# A minibinder for bacterial ribosomal protein S6–L-glutamate ligase

Target ligase: MYQLQKAKEIGFNIPNTIVTNNHKQLSEFVSDNANEVIIKPIRQGRIQLSDGVKTIFTNQVGKEVLENLIEYDLTPCIVQNLIQKEYELRITVVGDKVFSAKINSQENENTQTDWRKEKNPFFECYIPQEIENKCIKLLTELNISFGAIDLIKDKNGEYIFLEINPNGQWAWIEMETGLKISEAIINFLTTTE

Starting binder: QSLREILEELMELFRRDMRDNGPEDEEEAFEAATGFIDEEFPNVDSKDRDKLDLAASFFFQRR

This is the structural model for those sequences.
């Protein structure tokens, strides 16, 4: 996929990835990655990355499910190895301004407390300057001024690039974290041609 | 009315809508925002309109 190739060229770590509509290639990739993969459909619609989705596709009960999905829907899919994550990040880039948010993990389902009360899914977080610079460079290489980058920080401390969306929503992140994304957008639009 | 003032009004409308209604289908939100621009700021030139449309395109949230 073009954005993954660009991210790799810039120096991002990326997941092991294939694009296939071939059941045999899919089964081999799944086996080569310890039966822990995620599948992103290419047909029209959103691609979602979540723990729930990977749970559905990570078990070999999922091997039977994978066969059924391919049998009834022959569109090409993007298949990637499952990353052992410490946490996920959303990086919003506006021109040369970088806003980093960690995505909240929702783990305590059996807690007697109201863990479902208006939990903030995003927290402001720090990323290394090297990663910030790569994010800015990626937007430049793609010739876009605004974008949302999805990263994983894996359990080894490495930042793994998953996706960039030039139309990624920022308002919810700003409301949750207080990051001044809207101010950066306005400043960028009013100071450039 | 300056472009900055218009952008600040548009951003406030997006924040208010997000608070009141939560995330909406991105197509409907974009059309609502562009309709608002058409009605409230009909005399904005095409370059400034392109900037307003670009700002509106960031209305929806993704994970």
């Amino acid at each position: 996929m073009y954005q993954l190739q660009k991210a790799k060229e810039i120096g991002f770590n990326i997941p092991n990835t294939i694009v296939t509509n071939n059941h045999k290639q899919l089964s081999e990739f799944v086996s080569d990655n310890a039966n822990e993969v995620i599948i992103k459909p290419i047909r029209q619609g959103r691609i979602q990355l979540s723990d729930g989705v990977k749970t559905i596709f990570t078990n070999q009960v999922g091997k039977e499910v994978l066969e059924n999905l391919i049998e009834y829907d022959l569109t090409p899919c993007i298949v990637q190895n499952l990353i052992q994550k410490e946490y996920e990040l959303r990086i919003t880039v506006v021109g040369d301004k970088v806003f980093s948010a960690k995505i909240n993990s929702q783990e305590n389902e059996n807690t007697q407390t109201d863990w479902r009360k208006e939990k903030n899914p995003f927290f402001e977080c720090y990323i290394p300057q090297e990663i910030e610079n790569k994010c800015i460079k990626l937007l430049t290489e793609l010739n876009i001024s605004f974008g949302a980058i999805d990263l994983i920080k894996d359990k080894n401390g490495e930042y793994i690039f998953l996706e960039i969306n030039p139309n990624g929503q920022w308002a919810w992140i700003e409301m949750e974290t207080g990051l001044k994304i809207s101010e950066a957008i306005i400043n960028f639009l009013t100071t450039t041609e | 009315q300056s472009l900055r003032e218009i952008l600040e009004e548009l951003m406030e409308l997006f924040r208010r809508d997000m608070r009141d209604n939560g995330p909406e289908d991105e197509e409907e939100a974009f059309e609502a925002a562009t309709g608002f621009i058409d009605e409230e700021f009909p005399n904005v030139d095409s370059k400034d309109r392109d900037k307003l449309d670009l700002a509106a395109s960031f209305f929806f949230q993704r994970r």

All structures and binding outcomes here are computed predictions, not experimental measurements.

## R63F

The binder's terminal R63 has no steady target contact. With phenylalanine there, predicted binding is essentially unchanged. F63 only grazes target N167, G168 and Q169, probably burying too little surface to matter. The starting design remains the baseline.

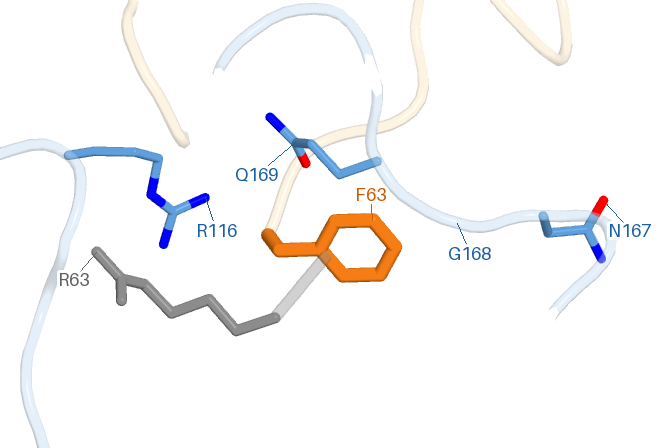
R63F near target R116 and N167–Q169, with the old side chain gray, the new one orange and target residues blue. Here and below, any dashes link polar atoms that lie close in one sampled model; the text counts only contacts that most of the models share.

## R4S

Binder R4, in helix 1, lies against target I186 and hydrogen-bonds to N187 and T190. Serine weakens predicted binding and is not kept. The variant has no reliable pose, but serine likely lacks the reach to combine nonpolar packing with hydrogen bonding as arginine does.

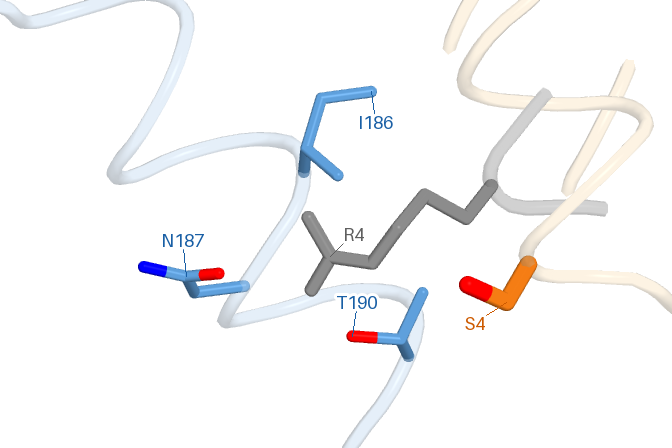
R4S beside target I186, N187 and T190.

## G22P

Binder G22 sits in a loop without lasting target contact. Predicted binding is stronger with proline, and this variant becomes the baseline. P22 also stays off the target, but binder Q61 gains packing on target A171 and hydrogen bonds to the W170 and A171 backbone, while binder P23 leaves target W172. Proline may act indirectly by stiffening the loop.

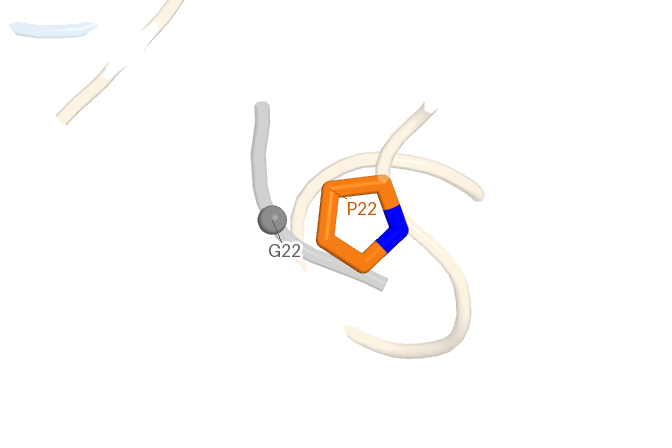
G22P, with no target residue close enough to draw.

## F58L and R63Q

Binder F58, in helix 3, packs against target F146, W170 and I185, and its backbone hydrogen-bonds to W170. Binder R63 now touches target W172 and the like-charged K119. The pair leaves predicted binding about level, so the baseline stands.

L58 retains the F146 contact and the backbone bond. Q63 avoids the charge repulsion, touches W172 and bonds through its backbone to target Q169, but binder Q61 loses its bonds to W170 and A171. Gains and losses may cancel.

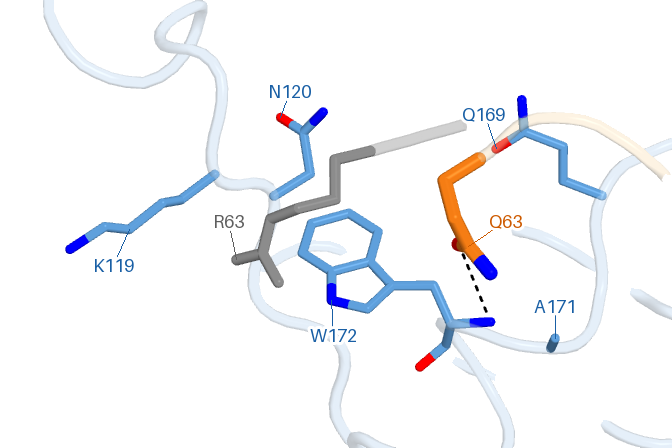
R63Q among target K119, N120, Q169, A171 and W172.

## F58L

This variant changes only binder F58, the ring against target F146, W170 and I185. Predicted binding again holds steady, and the baseline is retained. Leucine keeps the F146 contact and backbone bond, while binder F59 takes over packing on W170 and I185, plausibly compensating for the smaller side chain.

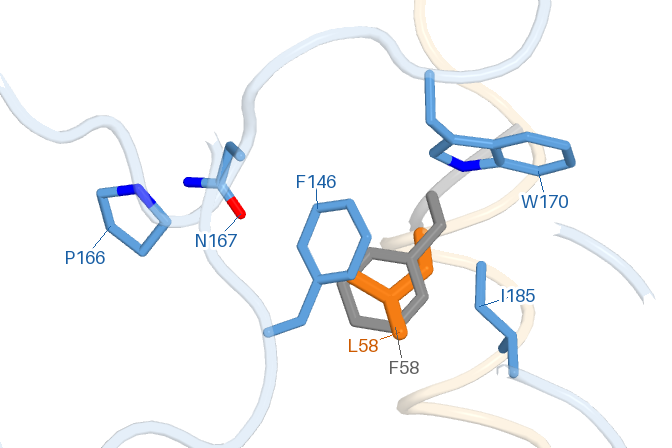
F58L beside target F146, W170 and I185.

## R4D and F14N

In helix 1, binder R4 contacts target I186 and N187, while binder F14 rests on target W170 and A171. Predicted binding is much weaker, and both substitutions are dropped. No dependable pose emerges. Aspartate shortens position 4 and reverses its charge, and asparagine removes a hydrophobic ring; either could be responsible.

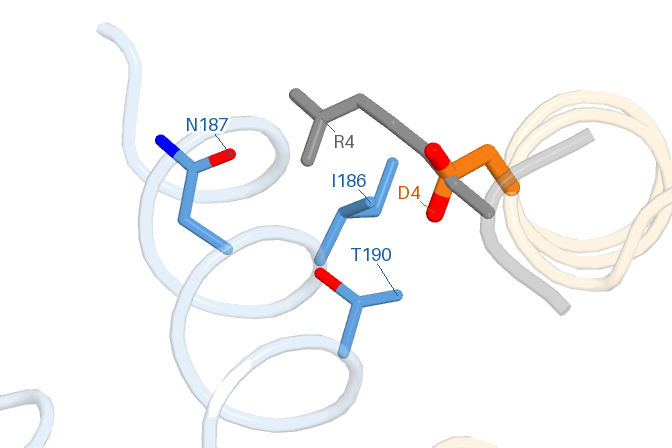
R4D near target I186, N187 and T190.

## R4I and M11Q

Binder R4, which packs on target I186 and bonds to N187, changes along with binder M11, which lies against target W170, S182 and I186. The variant shows far weaker predicted binding and is set aside. Its placement is uncertain, but isoleucine cannot supply arginine's side-chain hydrogen bond, and glutamine would bring an amide onto a largely nonpolar patch. Their effects cannot be separated.

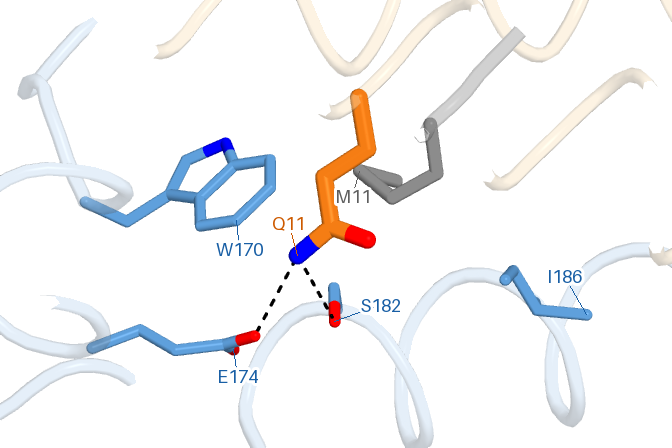
M11Q near target W170, E174, S182 and I186.

## L3Q and A55I

Binder L3 packs against target T190, and binder A55, in helix 3, just brushes target L189. Predicted binding weakens sharply, leaving the baseline in place. With no trustworthy pose, the cause is open: glutamine may spoil hydrophobic packing, or isoleucine may crowd a space suited to alanine.

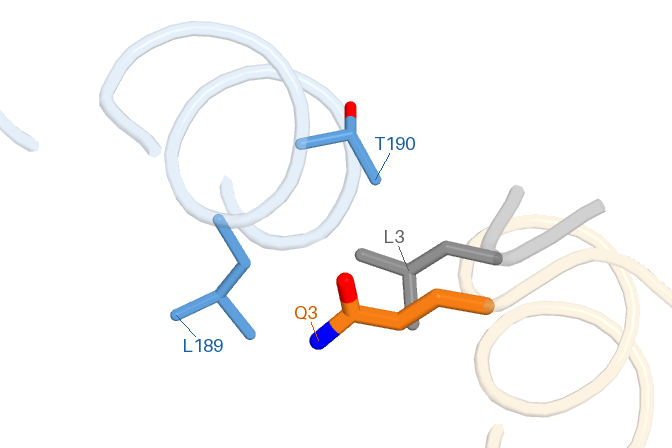
L3Q next to target L189 and T190.

## R15F and Q61H

Binder R15, in helix 1, forms a salt bridge with target E174 and a hydrogen bond with S182. Binder Q61 touches target Q169, W170 and A171, bonding to the backbone of the latter two. Together the substitutions make predicted binding much stronger, and both enter the baseline.

The pose shifts. F15 spreads across target W170, A171, E174, M175 and S182, while H61 touches only Q169. Binder F59 replaces F14 on target W170 and A171. Burying a ring on this largely hydrophobic surface plausibly outweighs the lost polar bonds, though neither substitution is tested alone.

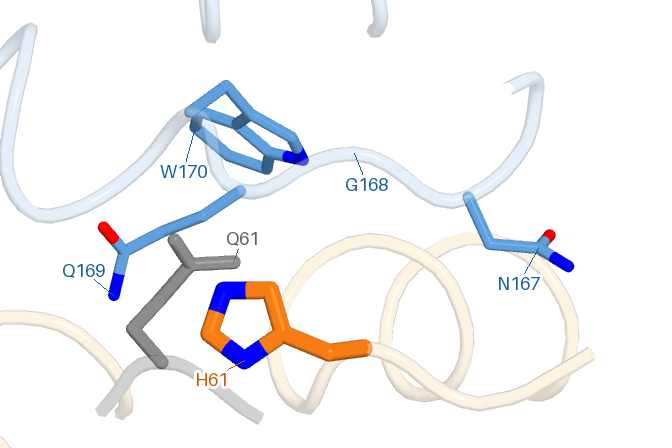
Q61H alongside target N167, G168, Q169 and W170.

## M18A

Binder M18, in helix 1, nestles against target W172 and M175. Alanine gives far weaker predicted binding and is not adopted. A18 touches target W115 instead, and the salt bridge between binder K47 and target E193 disappears. A methyl group is probably too small to cover W172 and M175.

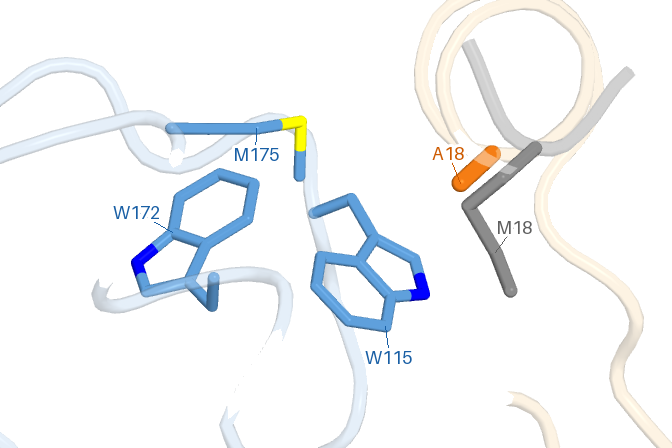
M18A with target W115, W172 and M175.

## A55D and F58W

Binder A55 lightly touches target L189, while binder F58 packs on target F146 and makes its backbone bond to W170. Predicted binding becomes much weaker, so neither substitution is carried forward.

In a shifted pose, W58 lies on target Q169, W170 and A171, giving up F146 and the backbone bond. Binder L54 leaves target L189, which D55 only skims. Tryptophan may be too bulky, or aspartate's charge may be unwelcome beside leucine.

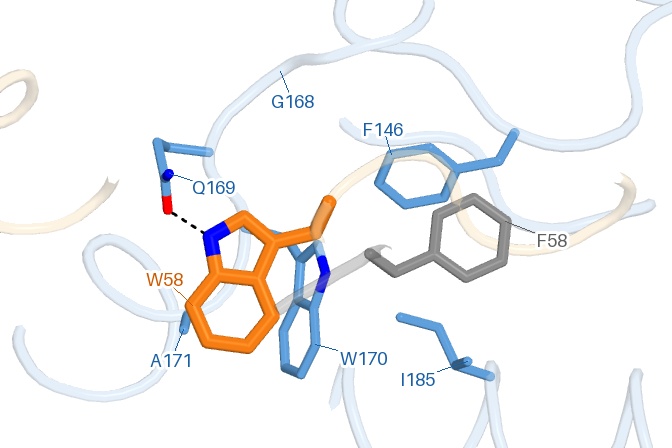
F58W among target F146, Q169, W170, A171 and I185.

## F58L and R62G

Binder F58 still contacts target F146 and W170, and binder R62, in the terminal loop, grazes target N167. This combination strengthens predicted binding and becomes the baseline.

L58 keeps the backbone bond and packs on target I185 as well as F146. G62 skims target N167–Q169, and binder M18 gains target A171. Smaller residues may let the binder settle more snugly. F58L alone was neutral in an earlier pose, so the gain cannot be assigned to either substitution.

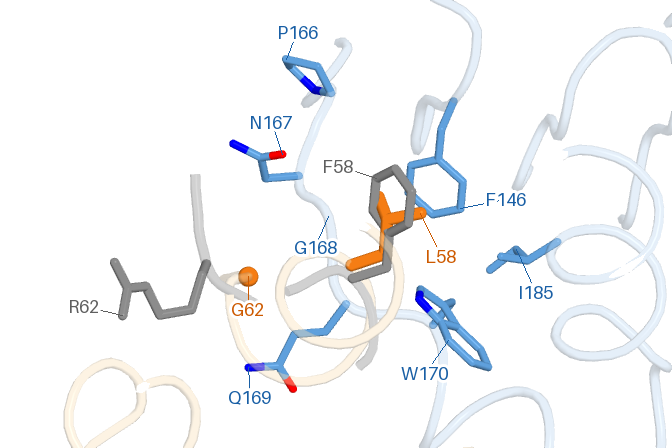
F58L and R62G near target F146, N167–W170 and I185.

## M18L and L54I

Binder M18 covers target A171, W172 and M175, and binder L54 rests on target L189. Little changes in predicted binding, and the baseline stays. L18 and I54 preserve those contacts, suggesting that similarly sized hydrophobic side chains can do the same work.

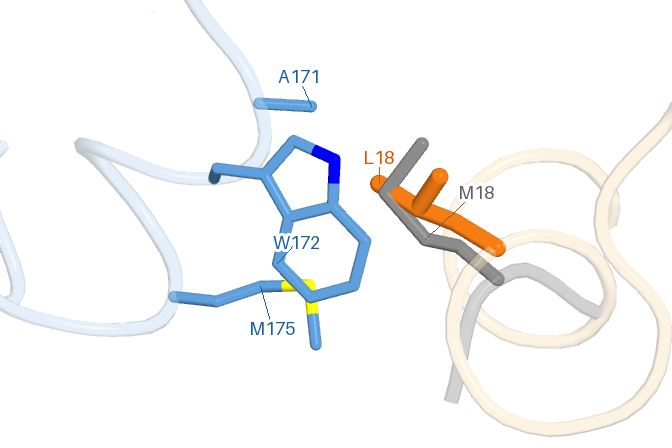
M18L against target A171, W172 and M175.

## E40H

Binder E40, in helix 2, makes no persistent contact with the target. With histidine, predicted binding is far weaker, and the substitution is discarded. H40 makes none either. Binder M11 and L58 lose target I185, while binder G62 gains backbone bonds to target W170 and A171. The contacts do not explain so large an effect.

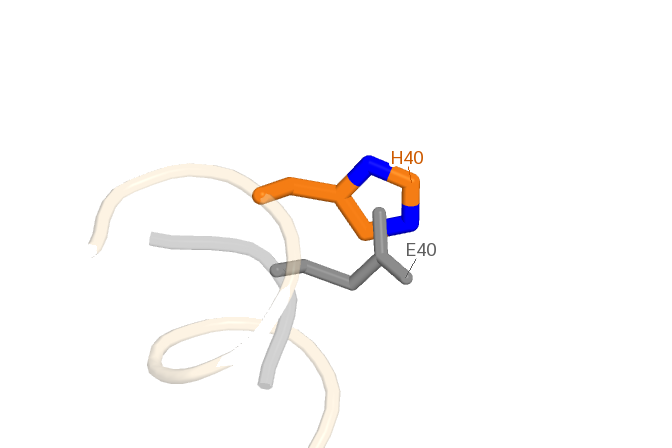
E40H, with no target residue within drawing range.

## F15Y and K47H

Binder F15 packs across target W170, A171, E174, M175 and S182, and binder K47 forms a salt bridge with target E193. The result is much weaker predicted binding, and the baseline is kept.

Y15 hydrogen-bonds to E174 and retains A171 and M175, but loses W170 and S182. H47 touches and hydrogen-bonds to E193 without a salt bridge. The hydroxyl may displace the ring, or the lost charge pairing may be costly.

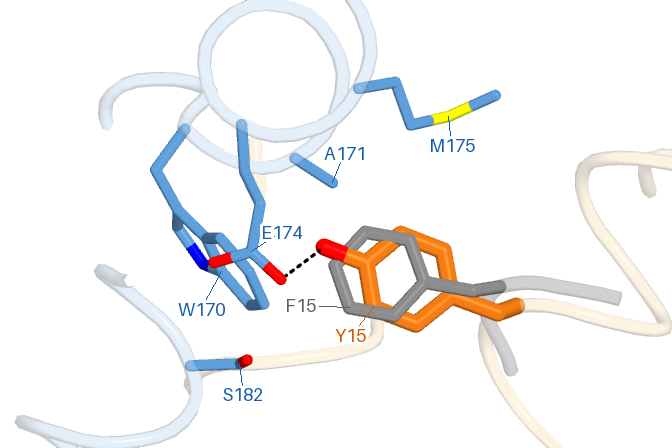
F15Y among target W170, A171, E174, M175 and S182.

## The final design

The best design carries R15F, G22P, F58L, Q61H and R62G. Its modelled interface is confident, and its predicted binding is much stronger than the starting binder's.

Final binder: QSLREILEELMELFFRDMRDNPPEDEEEAFEAATGFIDEEFPNVDSKDRDKLDLAASLFFHGR

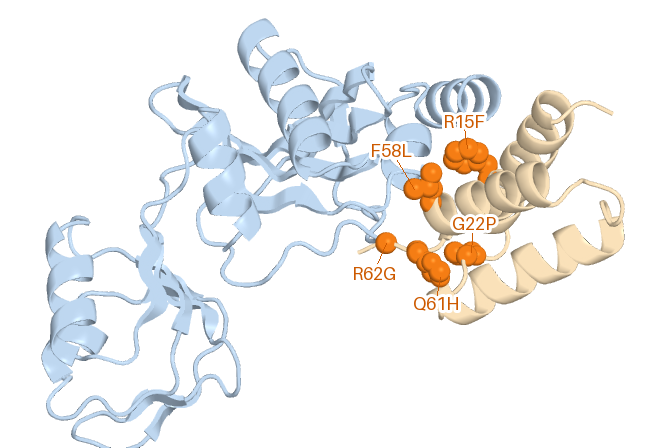
The final complex, with the target pale blue, the binder pale orange and side chains that differ from the start as orange spheres.

## What this target wants

The predictions favor a hydrophobic face from binder helices 1 and 3. Binder L7, M11 and L54 cover target I185, I186 and L189, while F15 and F59 lie on target W170 and A171. Binder position 18 suits methionine or leucine against target W172 and M175, and position 58 suits leucine or phenylalanine against target F146.

Around this face, the predictions favor long basic side chains: binder R4 bonding to target N187 and T190, and binder K47 pairing with target E193. Binder K51 also reaches the backbone of target L189 and T192. Away from the target, proline is favored at binder position 22.

The clearest binder substitutions to avoid are R4S, M18A and E40H. Evidence from paired substitutions also cautions against polar residues at 3, 11 and 14, isoleucine or aspartate at 4 or 55, tyrosine at 15, histidine at 47 and tryptophan at 58.